# Minibinder edits against a Xanthomonadales ribonuclease P protein

The target was the protein component of ribonuclease P, the enzyme that trims precursor tRNAs, from a Xanthomonadales bacterium.

Target sequence: MPRDAGFPRIARITSAADYRQAFADGSRLSAARLSVRARLRVDSTDGARLGMAISKRNAKTAVLRNRIKRVLRDRFRHLRSQLPALDLVVQLRGPISMAQTPGLADEFTQLLARACRRLNLPYSEPALAATAADQSCKDAH

Starting 90-residue minibinder: SELEKLKKIVKESKEILEKLKKNASSVKEKKKFAKKAIGYNDFVDEQLDKAEERGDKKMAEVLKKIIKFLKKILKELQPYYEEEILKVLQ

The predicted pose of the binder on its target:
Amino acid sequence: MPRDAGFPRIARITSAADYRQAFADGSRLSAARLSVRARLRVDSTDGARLGMAISKRNAKTAVLRNRIKRVLRDRFRHLRSQLPALDLVVQLRGPISMAQTPGLADEFTQLLARACRRLNLPYSEPALAATAADQSCKDAH
Amino acid sequence: SELEKLKKIVKESKEILEKLKKNASSVKEKKKFAKKAIGYNDFVDEQLDKAEERGDKKMAEVLKKIIKFLKKILKELQPYYEEEILKVLQ
Repeated sequence: MPRDAGFPRIARITSAADYRQAFADGSRLSAARLSVRARLRVDSTDGARLGMAISKRNAKTAVLRNRIKRVLRDRFRHLRSQLPALDLVVQLRGPISMAQTPGLADEFTQLLARACRRLNLPYSEPALAATAADQSCKDAH
Repeated sequence: SELEKLKKIVKESKEILEKLKKNASSVKEKKKFAKKAIGYNDFVDEQLDKAEERGDKKMAEVLKKIIKFLKKILKELQPYYEEEILKVLQ
């Protein structure tokens, strides 16, 4: 039984079949240091799930890989309730240093927002939603 | 150039699909095709991101059509992704 340390099993992609579907059916989006594959699950109520593929090629030490995973997992945990039931596989686009790890959280957030837009799915950060709601006009008239 | 690479990807992807239709490819060949198709899709997805970011709607539509074609090949090759997925899962 997974005990919640901020990343419960229901929030993780755990099967090879689901990873395979993300590769075959998902949309890939990229930013400076991260890429994500996003696939909508239409038959699940479990919410969004995250798989992290942090390669040794791009993050050579276990300490660095664990730091990257922690940064991404923590941000995902805060965003998860606002996301559709997506399967998300996140990867590094190239080598990354320890000094670059603090910036990954914001990059990940922007990448998820872009993925939702590409898939025509709702997503907004609470702060962005509040700001954007002010732009509504009743009519062009 | 990026355009020449896209043209090559389309050409090679059509060749892969033709070989799959003939059902003459070995399991080893299909695993190689799967690795290629994933890489091709990744490159095209990256170009789509760039086109959308710069507002190039015409290029974005072309890239979406290429992705749709690649998805057909990726779906056909789904049973042969096992090695790539195991590397990701550790």

The site was rich in arginine. Acidic residues on binder helix 2 faced target R28, R37, R93, R114 and R118, while binder helix 4 lay against the target helix bearing Y19, R20, F23 and A24.

All structures and binding effects here were computed from predicted complexes, not measured. Each candidate edited the incumbent, the best design up to that point.

## L86→E

Binder L86, on helix 4, had no steady contact with the target. The bottom line on L86→E was improved predicted binding, and it became the incumbent. Glutamate made no lasting contact either, so the contacts did not explain the gain.

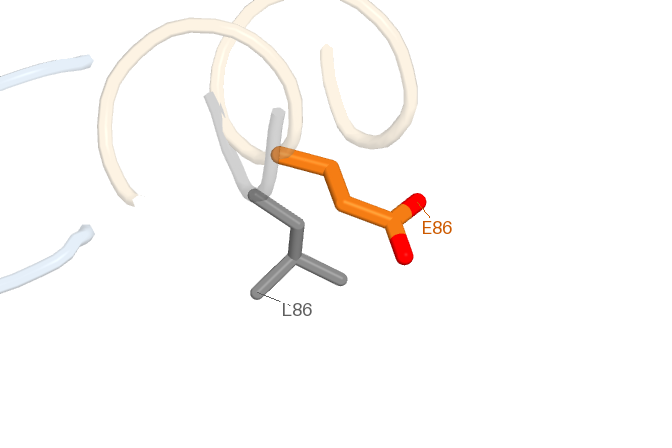
L86→E, with no target residue near enough to draw; close-ups show old side chains in gray, new ones in orange and target residues in blue. These views use one predicted model apiece and draw its polar contacts as dashes; a bond that most other predictions lack is treated as absent in the text.

## Q78→L

Binder Q78, on helix 3, rested against target R20 and A24. Following Q78→L, the modelled complex was about equally stable, and the incumbent stayed. Leucine lay against target R20 and Q21, suggesting that the glutamine amide was dispensable.

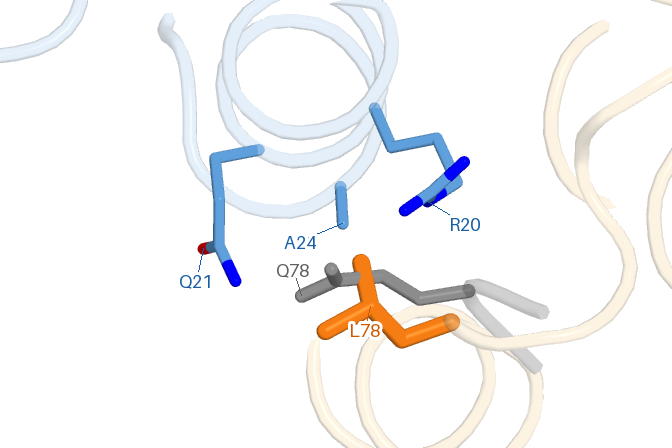
Q78→L with target R20, Q21 and A24.

## D42→W

Binder D42, on helix 2, leaned on target R28 and formed a salt bridge with R37. With D42→W, binding was predicted to be far poorer. The complex could not be modelled reliably, perhaps because a bulky neutral ring had replaced the charge partner of R37.

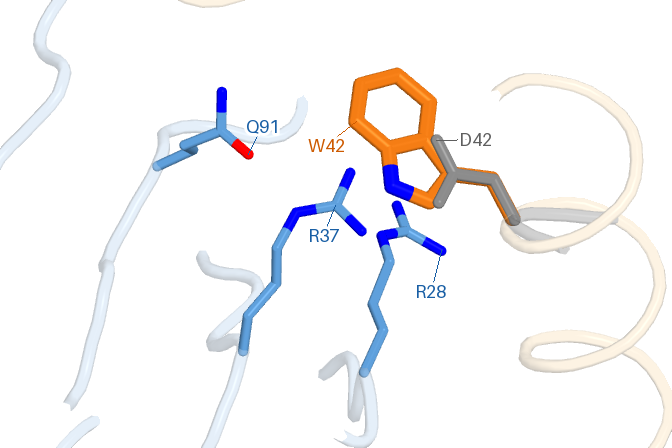
D42→W, overlaid on the earlier pose, with target R28, R37 and Q91.

## D42→E

This edit lengthened the aspartate that met target R28 and R37. Relative to the incumbent, D42→E gave a much poorer predicted binder. No dependable pose emerged despite the retained charge, so the carboxylate's exact reach probably mattered.

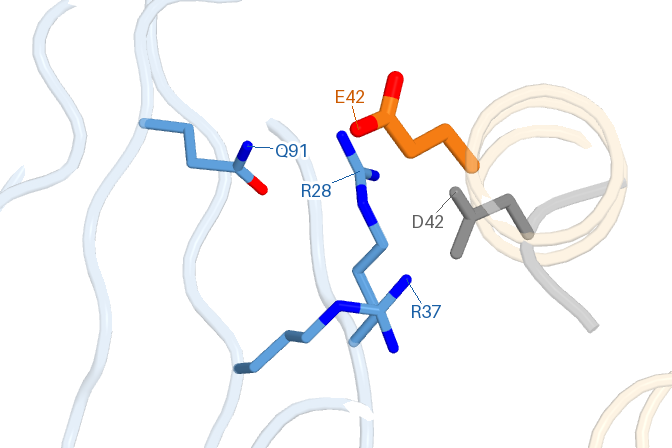
D42→E with target R28, R37 and Q91.

## Y81→R

Binder Y81, on helix 4, lay across target R20, F23 and A24. Y81→R was annotated as lowering predicted affinity. Its placement was uncertain; a positive charge may have been unwelcome beside target R20 and the nonpolar patch.

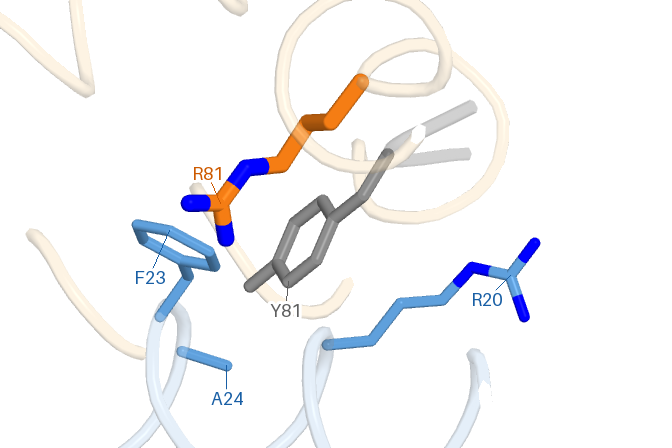
Y81→R with target R20, F23 and A24.

## K71→Q

Binder K71, on helix 3, touched target D25 and hydrogen-bonded to the backbone of D25 and G26. K71→Q severely undermined the predicted interaction. No reliable arrangement was found, possibly because a shorter, neutral side chain could not replace lysine near the acidic D25.

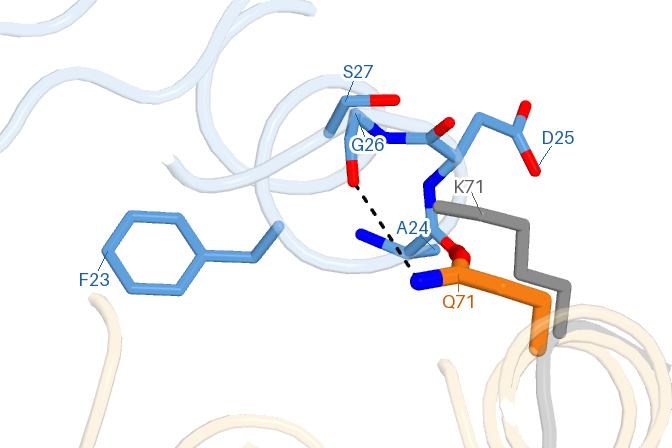
K71→Q with target F23 through S27.

## Y81→W

This edit enlarged the ring lying on target R20, F23 and A24. The bottom line on Y81→W was far poorer predicted binding. The binder had no trustworthy placement, and the indole may have been too large for the space.

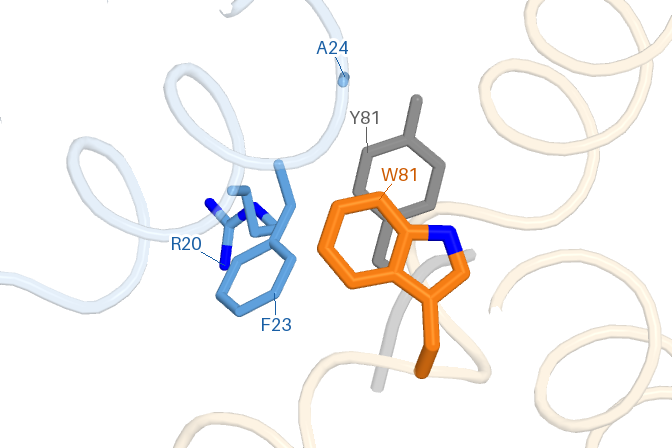
Y81→W with target R20, F23 and A24.

## Q78→D

Aspartate replaced the glutamine beside target R20 and A24. Following Q78→D, the complex was predicted to be much less stable, and its geometry was uncertain. Since leucine had been tolerated, aspartate was probably too short or too polar, even near an arginine.

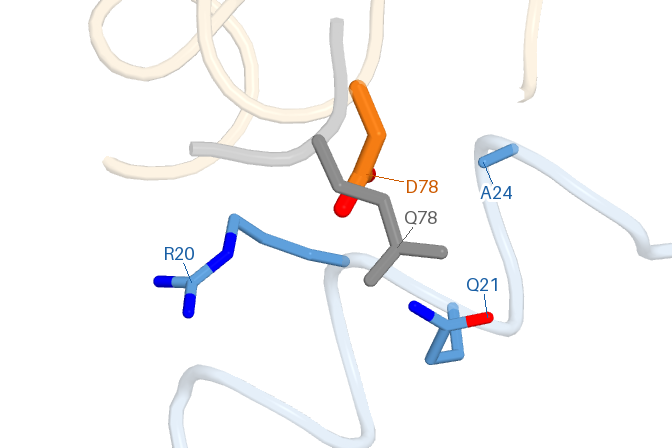
Q78→D with target R20, Q21 and A24.

## D42→R

This edit reversed the charge facing target R28 and R37. With D42→R, binding was expected to be far poorer. No convincing complex formed in the model, consistent with repulsion between arginines and with a specific need for aspartate.

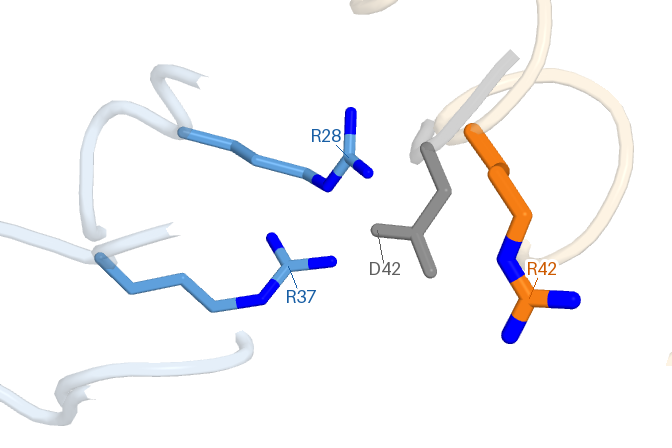
D42→R with target R28 and R37.

## Y81→Q

Glutamine replaced the tyrosine covering target R20, F23 and A24. Relative to the incumbent, Y81→Q made a poorer predicted binder. The pose was unresolved; a polar amide plausibly suited this largely nonpolar surface less well.

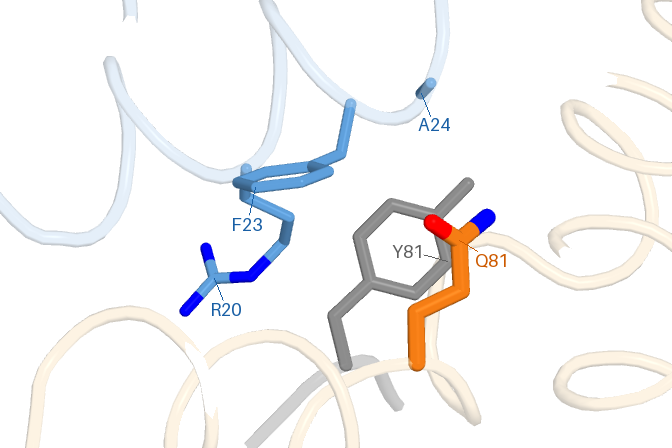
Y81→Q with target R20, F23 and A24.

## Y81→D

A short acid replaced the same tyrosine over target R20, F23 and A24. Y81→D was annotated as lowering predicted affinity. Aspartate held no steady contact, and the binder shifted. Binder D42 traded target R37 for S30 and R93, while binder D45 moved from target R28 to L29. Losing nonpolar contact at position 81 may have let the whole interface slide.

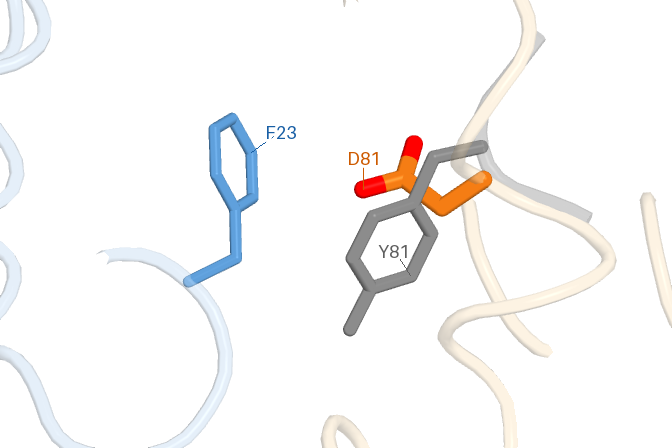
Y81→D with target F23, the old binder overlaid on the new pose.

## K71→L

Leucine replaced the lysine that bonded to the backbone of target D25 and G26. K71→L greatly undermined the predicted interaction. The binder could not be placed with confidence, perhaps because leucine offered neither a charge nor a side-chain hydrogen bond donor.

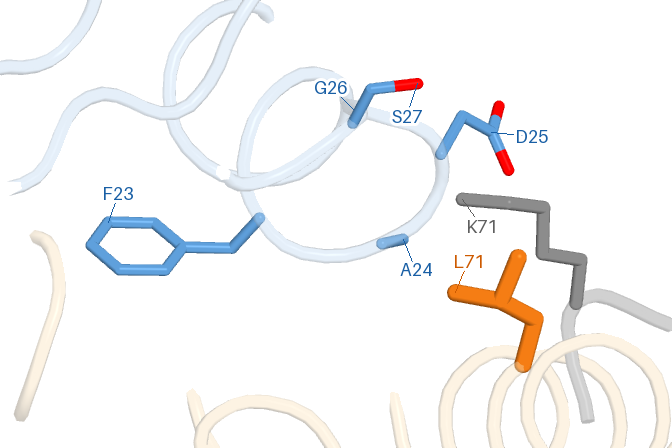
K71→L with target F23 through S27.

## K71→R

This edit put another long, basic residue in place of the lysine at target D25 and G26. The bottom line on K71→R was essentially unchanged predicted binding, so lysine stayed. Arginine touched target D25 and hydrogen-bonded to S27 instead. A positive charge with enough reach seemed to matter more than the exact partner.

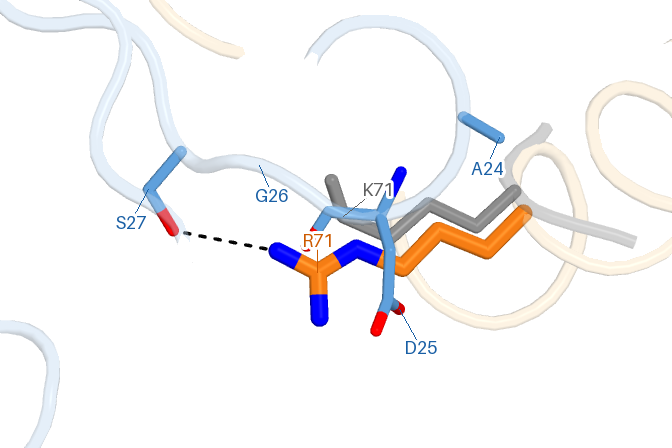
K71→R with target A24 through S27.

## K75→Y

Binder K75, on helix 3, only grazed target A24. Following K75→Y, the modelled complex was less stable. Tyrosine found no steady partner, although binder V88 gained contact with target V89. These contacts did not account for the decline.

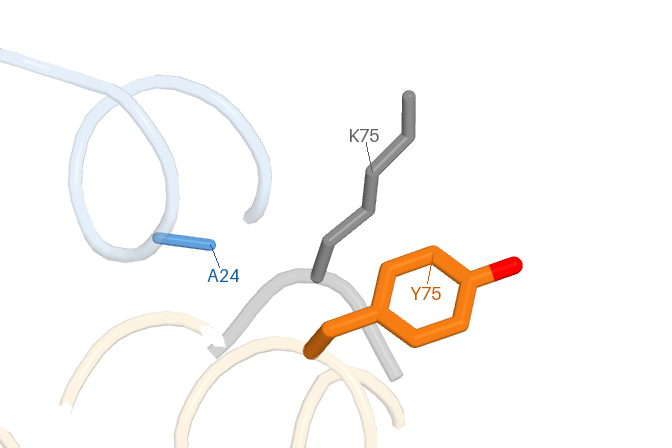
K75→Y with target A24.

## K75→I

A branched, nonpolar residue replaced the lysine that brushed target A24. With K75→I, binding was predicted to be far poorer, and no reliable pose was obtained. So light a contact could not explain this; isoleucine may have suited the helix or the interface rim badly.

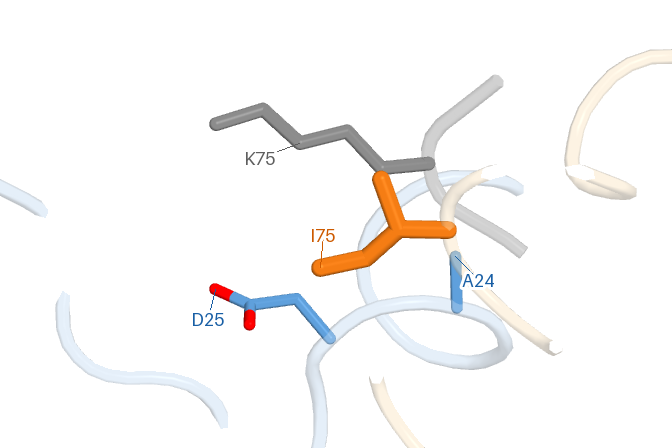
K75→I with target A24 and D25.

## Y81→M

Methionine replaced the tyrosine on target R20, F23 and A24. Relative to the incumbent, Y81→M made a better predicted binder and was carried forward. Methionine touched only target A24, so broader contact was not the reason. Given the other variants here, a slim, flexible, nonpolar side chain probably fitted best.

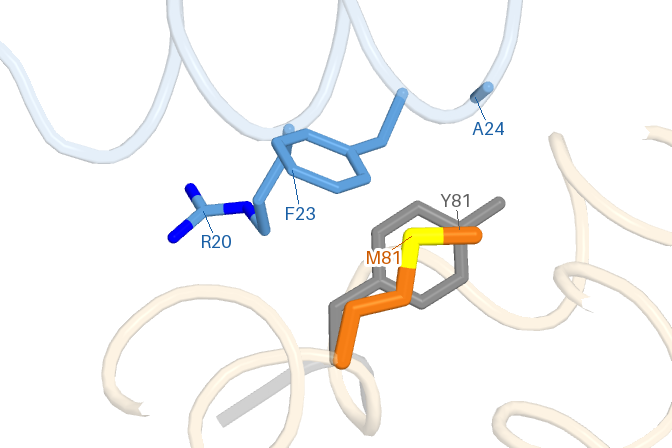
Y81→M with target R20, F23 and A24.

## D45→Y

Binder D45, on helix 2, touched target R28, hydrogen-bonded to its backbone and formed a salt bridge with R118. D45→Y was annotated as strongly enhancing predicted affinity and joined the incumbent.

Tyrosine gave up those polar bonds and lay against target S27 and R28. Binder D42 and E46 gained salt bridges to R28, and binder D49 gained a hydrogen bond to target S30. The ring may have covered the strand while positioning R28 for the neighboring acids.

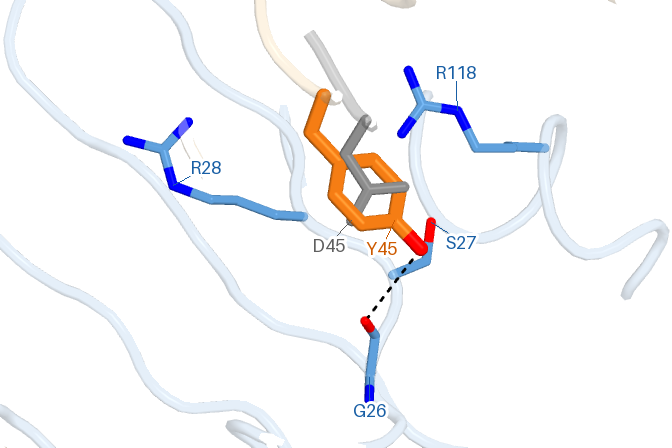
D45→Y with target G26, S27, R28 and R118.

## E46→K

Binder E46, on helix 2, formed salt bridges with target R28 and R93. E46→K undermined the predicted interaction. Lysine sat near the like-charged R93, and repulsion probably loosened the fit more widely: binder D49 lost a hydrogen bond to target S30, and binder L89 lost contact with target A53.

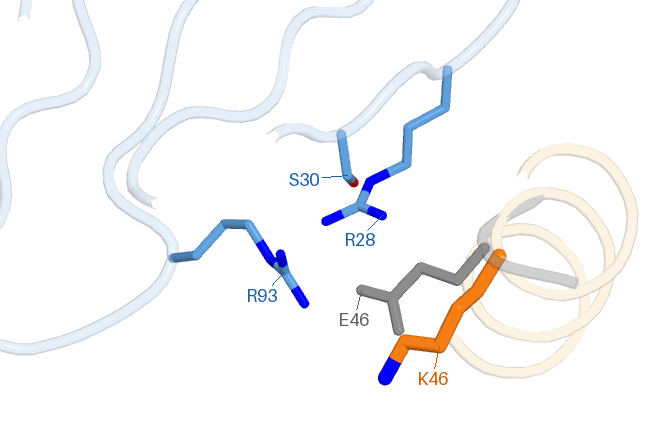
E46→K with target R28, S30 and R93.

## K71→F

In the incumbent, binder K71 lay against target D25, forming a salt bridge and a hydrogen bond to its backbone. The bottom line on K71→F was poorer predicted binding. Phenylalanine rested on target A24 and D25, while binder Q78 gained a hydrogen bond to target Q21 and binder M81 reached target R20. These gains apparently did not make up for the lost charge and backbone bond.

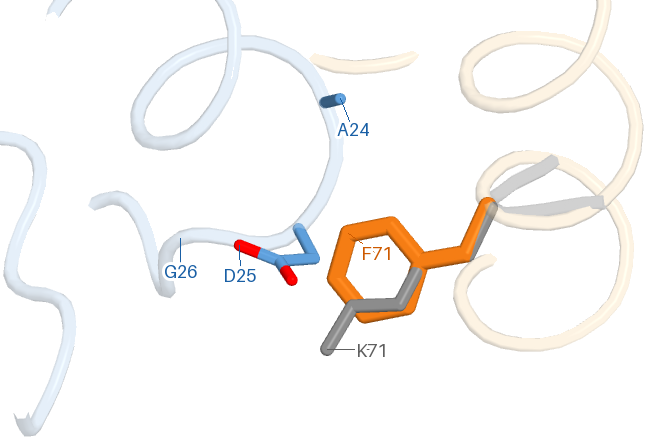
K71→F with target A24, D25 and G26.

## The resulting design

The best design carried L86→E + Y81→M + D45→Y. Its interface was modelled with confidence, and its predicted binding was far better than that of the starting design.

Final sequence: SELEKLKKIVKESKEILEKLKKNASSVKEKKKFAKKAIGYNDFVYEQLDKAEERGDKKMAEVLKKIIKFLKKILKELQPYMEEEIEKVLQ

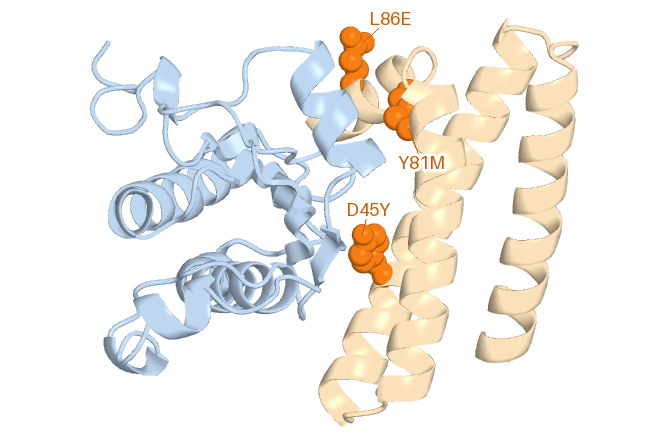
The final complex, with the target in pale blue, the binder in pale orange and the changed side chains as orange spheres.

## What the predictions favored

On binder helix 2, the predictions favored an aromatic residue set among acids. Y45 covered target S27 and R28, flanked by D42 pairing with target R28 and R37, and E46 with target R28 and R93. Position 42 accepted none of its replacements, even glutamate, and a positive charge at 42 or 46 was disfavored. Binder D49 and E52 engaged target R118, with D49 also holding S30 and R114, though neither was varied.

On helix 3, the predictions favored lysine or arginine at 71, beside target D25, over the neutral residues tried. Position 78 tolerated glutamine or leucine but not aspartate. Lysine at 75 fared better than tyrosine or isoleucine despite its light contact.

On helix 4, methionine was preferred at 81, against target A24; polar, charged and larger residues there were best avoided. The unedited I85, V88 and L89 supplied nonpolar contact across target Y19, F23 and A53, and binder E82 paired with target R20. Glutamate was favored over leucine at 86, for reasons the interface did not reveal.